Target, a bacterial NifB/NifX-related protein associated with nitrogenase molybdenum-iron cofactor biosynthesis: MKIAIPLVHGKLSQHFGHCEEFVLLEIGADNKSIAGKSLHQPPAHEPGVLPRWLGELGADVIIAGGMGRRAQDLFTDNGIKVVVGAAAEAPEKLVTDYLQNTLVVGENYCDH

Starting binder, a nanobody (VHH): EVQLVESGGGLVQAGGSLRLSCVASGITRRLYYQAWYRQPPGNERDWVATIKRGSKEYADSVKGRFTVSRDNAKNTLYLQMNSLEPEDTATYYCWDFFRDIWGQGTLVTVSS

The predicted pose of the binder on its target:
């Protein structure tokens, strides 16, 4: 399992499309621990481009602060589960909390 | 409501074969991510096999003996178990990644 997080200054970017980079954290097959980490420069932000690109990188989950309904559907269409409303935390903390079912999420910052 | 129902478990002699089924009700996803786990008596639940968009992965202990497959028309996940050993004795569970749900399990007992 791979978890994608948009980053600005090493922490979750509030808007997934305006981030400096994406981190992919690889999770062990037992879904308990972080087994690897890679950083990726996103392509130009166009409709459907990021979900397809992350799907091609093997992302299974995206953790984001805000994401509109159409974007959420595009991620789901590419086999990526969407978690919205996460705070601007370090990616390792977000992923650890997600794996332990203790991740606290707030409002979707891009919800209309 | 989505439910997963496993079947096909039973008592079998060592060296024998079984085919487990997991029927999903109410799931209509085009892209799927599903797995088999097993819980040996008195032990933790262990990963067995994963199927994701036609890609298949196996735990080392079952490689070459077990095959995971899916019939999309029947919305059914299969586990073909060959060359069964006493250590394969467990309750077998199917898991759906997107809904994070488990079936009730089907017991497999392999006698020597």
């Amino acid at each position: 399992m791979k978890i994608a997080i948009p980053l600005v200054h090493g922490k979750l970017s509030q808007h997934f499309g305006h981030c400096e980079e994406f981190v992919l954290l690889e999770i062990g097959a037992d879904n308990k621990s972080i087994a690897g980490k890679s950083l990726h420069q996103p392509p130009a932000h166009e409709p459907g481009v990021l979900p397809r690109w992350l799907g091609e990188l093997g992302a299974d989950v995206i953790i984001a602060g805000g994401m509109g309904r159409r974007a959420q559907d595009l991620f789901t269409d590419n086999g990526i589960k969407v978690v919205v409303g996460a705070a601007a935390e370090a990616p390792e903390k977000l992923v650890t909390d997600y794996l332990q079912n203790t991740l606290v999420v707030g409002e979707n910052y891009c919800d209309h | 409501e989505v439910q997963l129902v496993e079947s096909g478990g039973g008592l079998v002699q060592a060296g024998g074969s079984l085919r487990l089924s997991c029927v999903a009700s109410g799931i209509t996803r085009r892209l799927y991510y599903q797995a088999w786990y097993r819980q040996p008596p008195g032990n933790e639940r262990d990963w067995v096999a994963t199927i994701k968009r036609g890609s298949k992965e196996y735990a080392d202990s079952v490689k070459g003996r077990f095959t995971v497959s899916r019939d999309n028309a029947k919305n059914t996940l299969y586990l073909q178990m060959n060359s069964l050993e006493p250590e394969d004795t467990a309750t077998y569970y199917c898991w759906d990644f997107f809904r994070d749900i488990w079936g009730q399990g089907t017991l497999v007992t392999v006698s020597s």

The site on the target takes in strand residues M1, V61 and K81, helix residues T76, D77, N78 and Y98, and loop residues A29, N31, G58, D60, G79, I80 and N101. Numbering is sequential along each chain and follows no antibody scheme. All structures and binding outcomes here are computed, with no experiment behind them.

Each trial mutates the incumbent, meaning the best design so far, and is compared with it. The first incumbent is the starting nanobody, which has no reliable predicted placement on the target.

## Trial 1

The L31Q+F98L variant is predicted to bind neither more strongly nor more weakly than the incumbent. The mutations make CDR1 more polar and replace a CDR3 ring with a smaller, branched side chain. Neither design docks convincingly, so there are no contacts to compare and little to learn about either position. Both mutations are dropped.

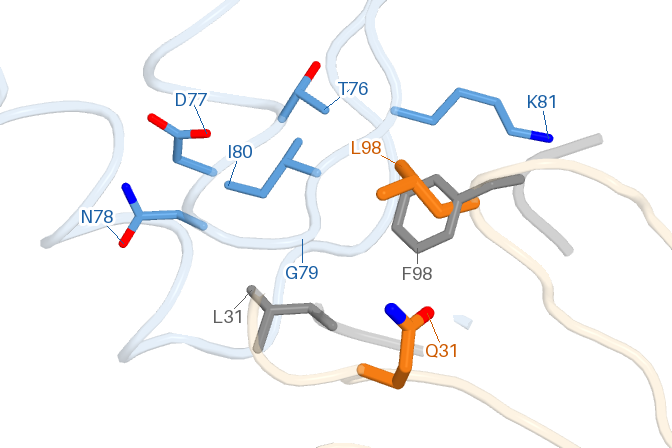
L31Q+F98L near target T76, G79, I80 and K81, with old side chains in gray, new ones in orange and target residues in blue. Only one of the repeated predictions is pictured each time, with dashes for its possible hydrogen bonds; a bond that most other predictions lack is treated as absent in the text.

## Trial 2

With F97L, predicted binding comes out far stronger, and the nanobody now has a defined pose. In CDR3, L97 rests against target M1, V61 and K81 and makes a backbone hydrogen bond with K81. Methionine, valine and the hydrocarbon stem of lysine offer a nonpolar surface that suits leucine. A plausible reading is that the larger, flat phenylalanine cannot fit there while letting the backbones meet. F97L is carried forward.

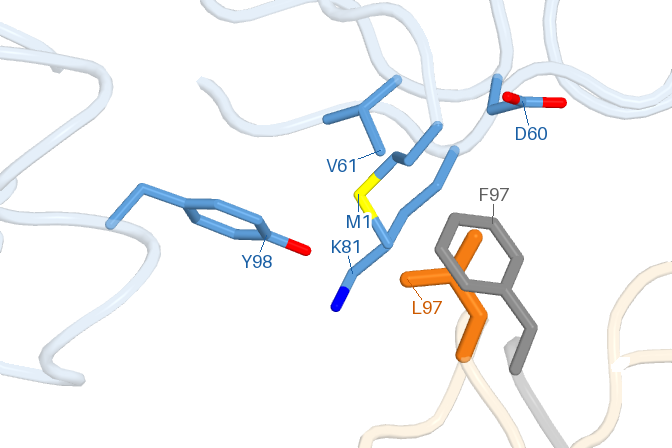
F97L with target M1, D60, V61, K81 and Y98.

## Trial 3

The R30D variant's affinity is estimated to be close to the incumbent's. In CDR1, R30 lies against target T76, hydrogen bonds to it and forms a salt bridge with D77, whereas D30 makes no lasting contact. Since even a charge reversal is tolerated, these interactions appear to contribute little overall, perhaps because they are exposed to water. The incumbent stays.

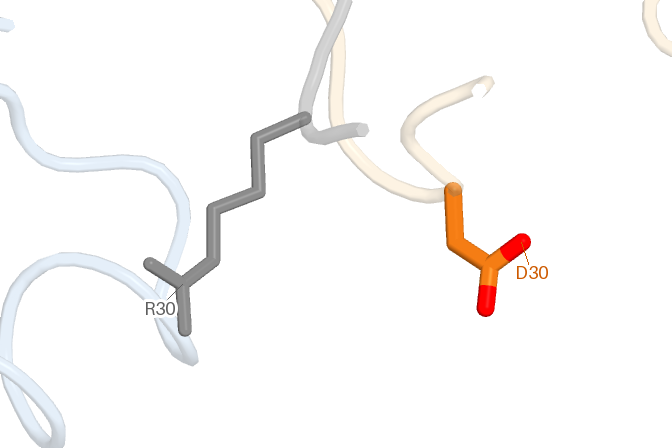
R30D, with the earlier binder overlaid on the new pose and no target residue near enough to draw.

## Trial 4

Introduce L97P and the result is a steep decline in predicted binding. The pose becomes unreliable, and with it the leucine's contacts with target M1, V61 and K81. Proline has a shorter reach, restricts the backbone and has no amide hydrogen to donate, so it could undermine both the packing and the hydrogen bond to K81. L97 is retained.

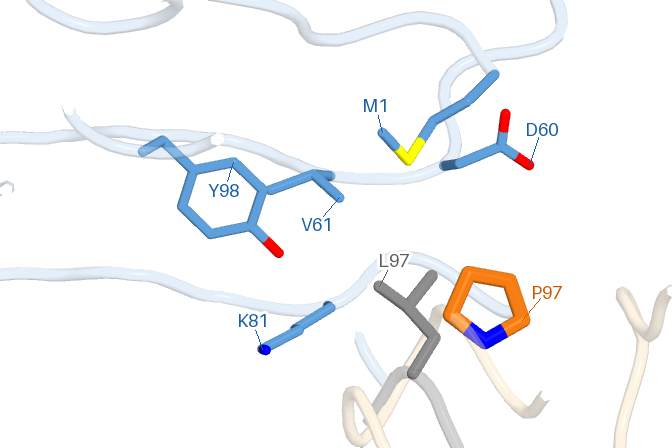
L97P with target M1, D60, V61, K81 and Y98.

## Trial 5

Swap in R30G+Y33R and the nanobody ends up a weaker binder in the prediction. Both positions are in CDR1. G30 gives up the arginine's contacts with target T76 and D77, while R33 keeps the tyrosine's contact with target D60 and adds a salt bridge to it.

The pose also shifts. Binder L31 now meets target D77, and binder Y32 meets I80 and K81, but framework W47 leaves target A29 and binder F98 leaves T76 and G79. The new salt bridge apparently does not make up for what is lost, though the cost cannot be divided between the mutations. Neither is kept.

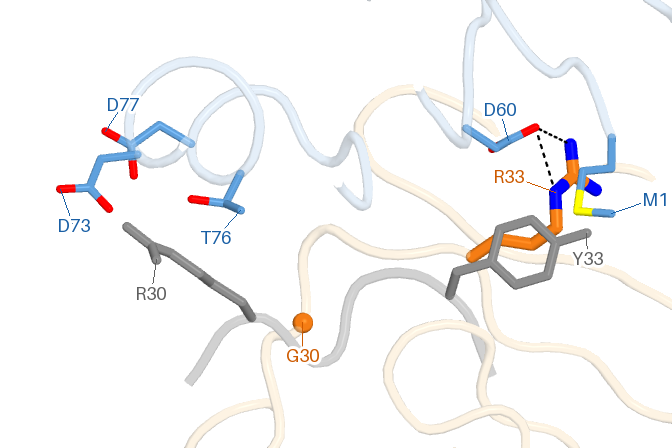
R30G+Y33R with target M1, D60, T76 and D77.

## Trial 6

The Y32R+Y33Q variant is modelled as a far worse binder than the incumbent. These adjacent CDR1 tyrosines sit against the target, Y32 on G79 and Y33 on D60, and without them no dependable pose emerges. Glycine leaves its backbone exposed for a flat ring to cover, something flexible polar side chains may do poorly. Either mutation could be responsible, and both are discarded.

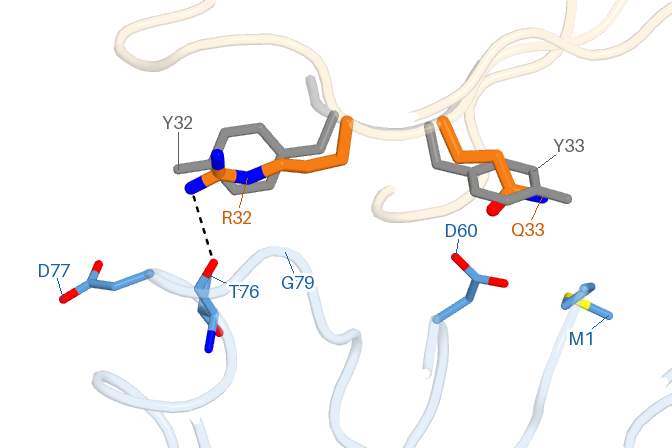
Y32R+Y33Q with target M1, D60, T76, D77 and G79.

## Trial 7

Built from the incumbent, the Y33R variant is predicted to be much the weaker binder. Y33 leans on target D60, but with arginine there the nanobody has no trustworthy placement. This isolates one mutation from trial 5 and shows that it is damaging by itself, although why it fares less badly alongside R30G is unclear. The tyrosine's shape seems to matter more than a charge complementary to D60, and Y33 stays.

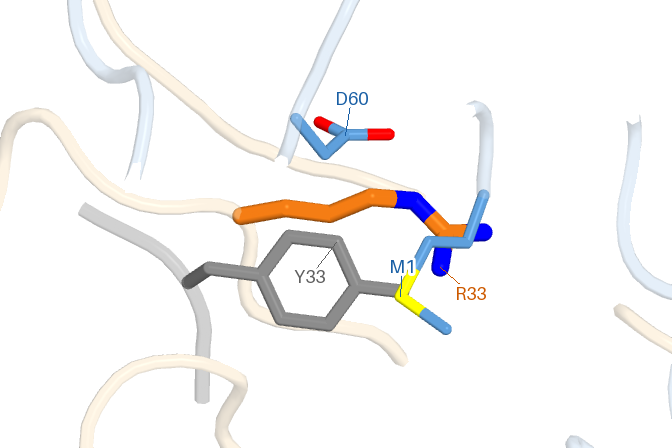
Y33R with target M1 and D60.

## Trial 8

With E57Y, computed binding comes out weaker than the incumbent's. Neither the glutamate nor the tyrosine at this CDR2 position holds a contact with the target, and the only gain is that binder K52 comes up against target D60. The contacts do not explain the decline. The mutation is dropped.

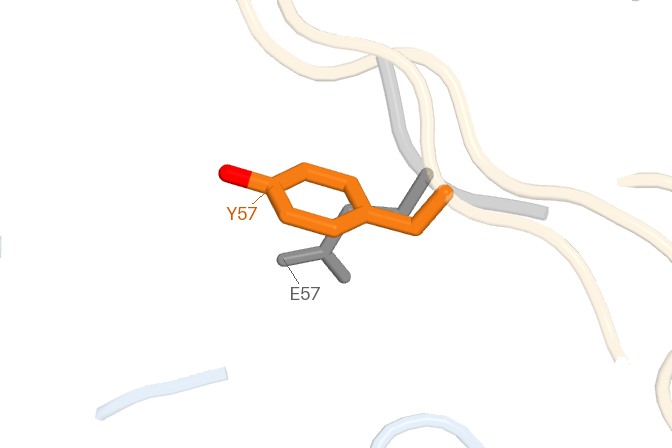
E57Y, with no target residue near enough to draw.

## Trial 9

The Y33D+R53E variant's affinity is estimated to be far lower than the incumbent's. Beforehand, Y33 contacts target D60, and R53 in CDR2 hydrogen bonds to the backbone of target N78. Afterwards, the pose is too uncertain to assign contacts. Two new carboxylates near D60 could be repelled by it, but losing the ring at position 33 might be enough on its own. The incumbent is unchanged.

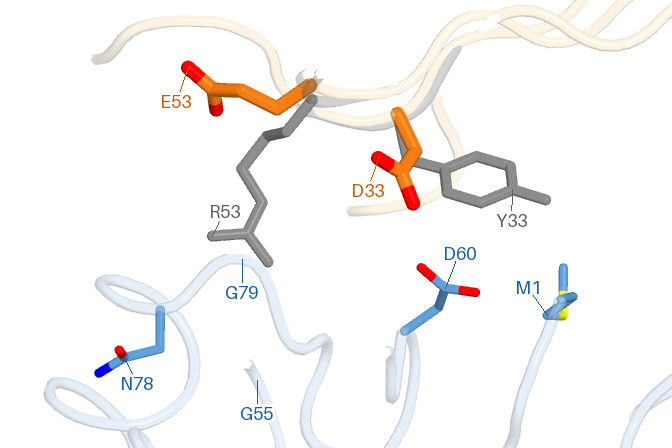
Y33D+R53E, overlaid on the earlier design's pose, with target M1, D60, N78 and G79.

## Trial 10

Introduce Y32L and predicted binding declines. Where Y32 lies against target G79, L32 only grazes G79 and T76, and binder R30 also loses its hydrogen bond to T76. Trial 3 suggests that this bond is dispensable, so poorer packing is the likelier cause. Hydrophobicity alone seems no substitute for tyrosine's broad, flat face, and Y32 is retained.

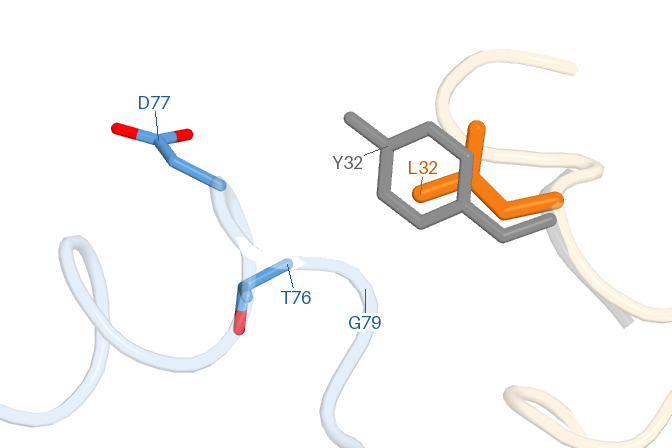
Y32L with target T76, D77 and G79.

## Trial 11

Swap in F98W and the modelled nanobody ends up a weaker binder. At this CDR3 position, tryptophan touches the same target residues as phenylalanine: T76, G79, I80 and K81. Meanwhile, binder R30 loses its packing against T76 and its salt bridge with D77. Those losses are an unconvincing explanation given trial 3, but they may signal that the bulkier ring disturbs the fit without reaching any new residue. F98 stays.

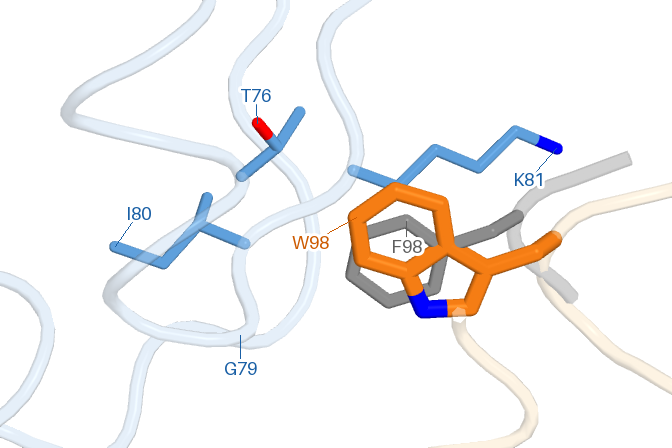
F98W with target T76, G79, I80 and K81.

## Trial 12

The W95F+D100Q variant is predicted to be a far worse binder than the incumbent. Both original CDR3 residues are at the margin of the interface, with W95 brushing target M1 and D100 brushing K81 and N101, yet the variant has no credible pose. Such light contacts do not account for so large an effect. One or both residues may support the loop shape that presents L97 and F98. Neither mutation is kept.

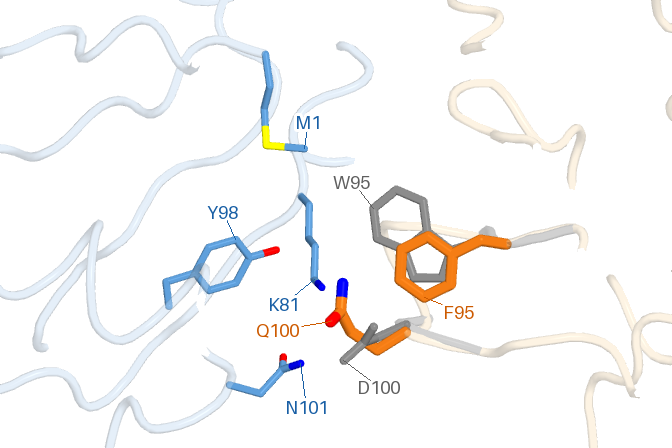
W95F+D100Q, overlaid on the earlier design's pose, with target M1, K81, Y98 and N101.

## Trial 13

With Y33N, predicted binding comes out far weaker. The tyrosine's contact with target D60 goes, along with any well-defined docking. Asparagine is neutral and can form hydrogen bonds, so unsuitable charge cannot be the whole problem at this position. Together with Y33R, this points to a need for the aromatic ring. Y33 is retained.

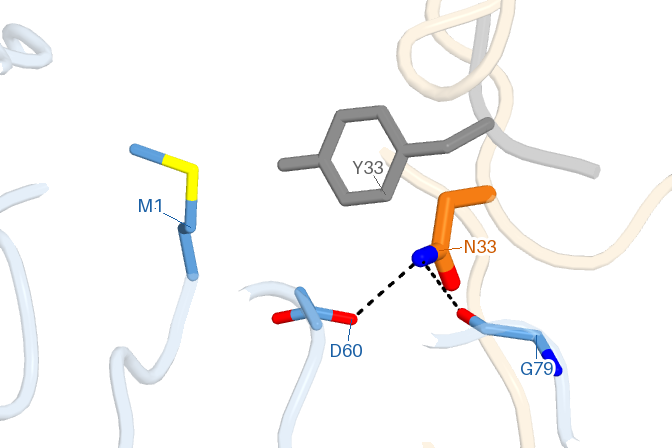
Y33N with target M1, D60 and G79.

## Trial 14

The R99D variant's affinity is estimated to be higher than the incumbent's. Neither side chain at this CDR3 position keeps a contact with the target, and the changes appear elsewhere. Binder Y32 gains a hydrogen bond to the backbone of target D77, while binder R53 gains one to the backbone of A59 and a salt bridge with D60. Binder R30 lets go of T76 and D77.

The benefit therefore looks indirect, perhaps arising from altered loop shape or charge balance that lets the nanobody settle differently. R99D joins F97L in the incumbent.

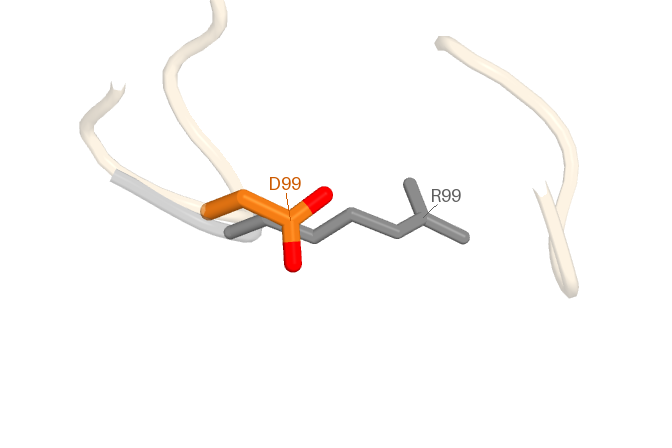
R99D, with no target residue near enough to draw.

## Trial 15

Introduce R53K+K56T and predicted binding improves. Both positions are in CDR2. R53 hydrogen bonds to the backbones of target A59 and G79 and pairs with D60, whereas K53 has no persistent contact. Position 56 stays clear of the target as either lysine or threonine.

The gain is a further hydrogen bond from binder Y32, to the backbone of target T76. Releasing the arginine may let CDR1 seat better, but neither mutation is tested alone, so the credit belongs to the pair. Both are carried forward.

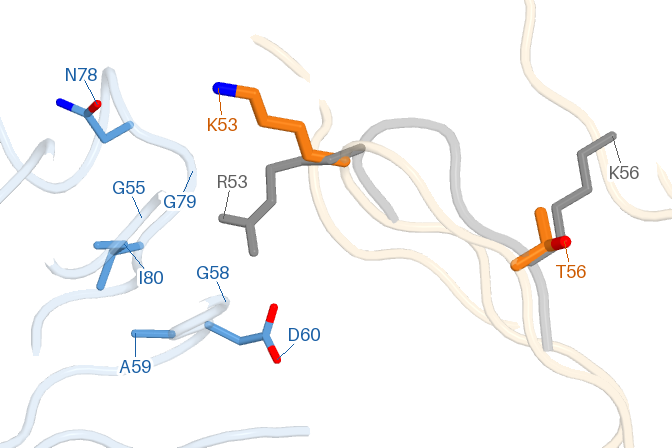
R53K+K56T with target A59, D60, N78 and G79.

## Trial 16

Swap in Y32R+Y33L and the nanobody ends up a much weaker binder in the prediction. R32 still lies against target G79 but lacks the tyrosine's hydrogen bonds to the T76 and D77 backbones. Y33 by now touches both target M1 and D60, and L33 keeps only M1. A pose survives, with each replacement doing just part of its tyrosine's job, though their separate costs are unknown. Both mutations are dropped.

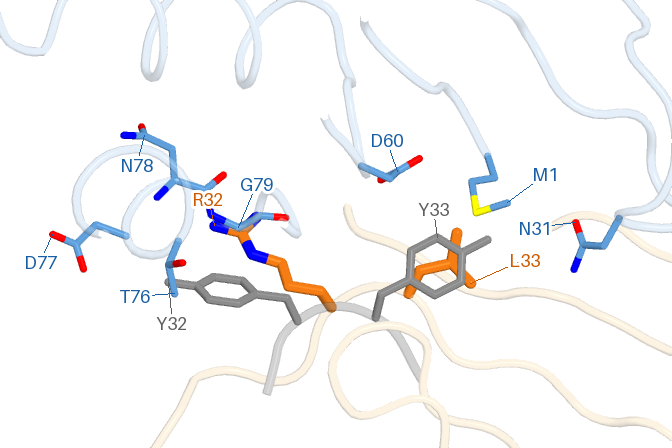
Y32R+Y33L with target M1, D60, T76, D77 and G79.

## The resulting design

The best design overall carries R53K+K56T+F97L+R99D: EVQLVESGGGLVQAGGSLRLSCVASGITRRLYYQAWYRQPPGNERDWVATIKKGSTEYADSVKGRFTVSRDNAKNTLYLQMNSLEPEDTATYYCWDLFDDIWGQGTLVTVSS

It is predicted to bind far better than the starting nanobody, although confidence in its interface is only moderate.

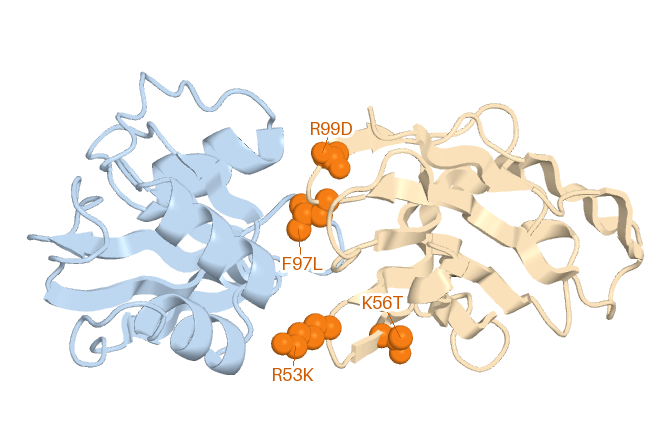
The final complex, with the target in pale blue, the binder in pale orange and side chains that differ from the start as orange spheres.

## What the target wants

The predictions favor an interface carried by paired residues in CDR3 and CDR1. Binder position 97 wants leucine, covering target M1, V61 and K81 and making a backbone hydrogen bond with K81. Both phenylalanine and proline fare far worse there. Position 98 prefers phenylalanine to tryptophan over target T76, G79, I80 and K81. Tyrosine is favored at 32, where it covers target G79 and hydrogen bonds to the T76 and D77 backbones, and at 33, where it rests on M1 and D60.

Around this core, binder K52 forms a salt bridge with target D60, framework Y37 hydrogen bonds to target N31, and framework W47 lies against target A29. None of these supporting residues is tested by mutation. Away from direct contact, the predictions favor aspartate at binder position 99, the K53 and T56 pair, and leaving E57, W95 and D100 in place.

The predictions argue against replacing either CDR1 tyrosine, adding bulk at 97 or 98, or trading good packing for a salt bridge. Arginines at binder positions 30 and 53 can pair with the target's aspartates, yet the best design does without both interactions.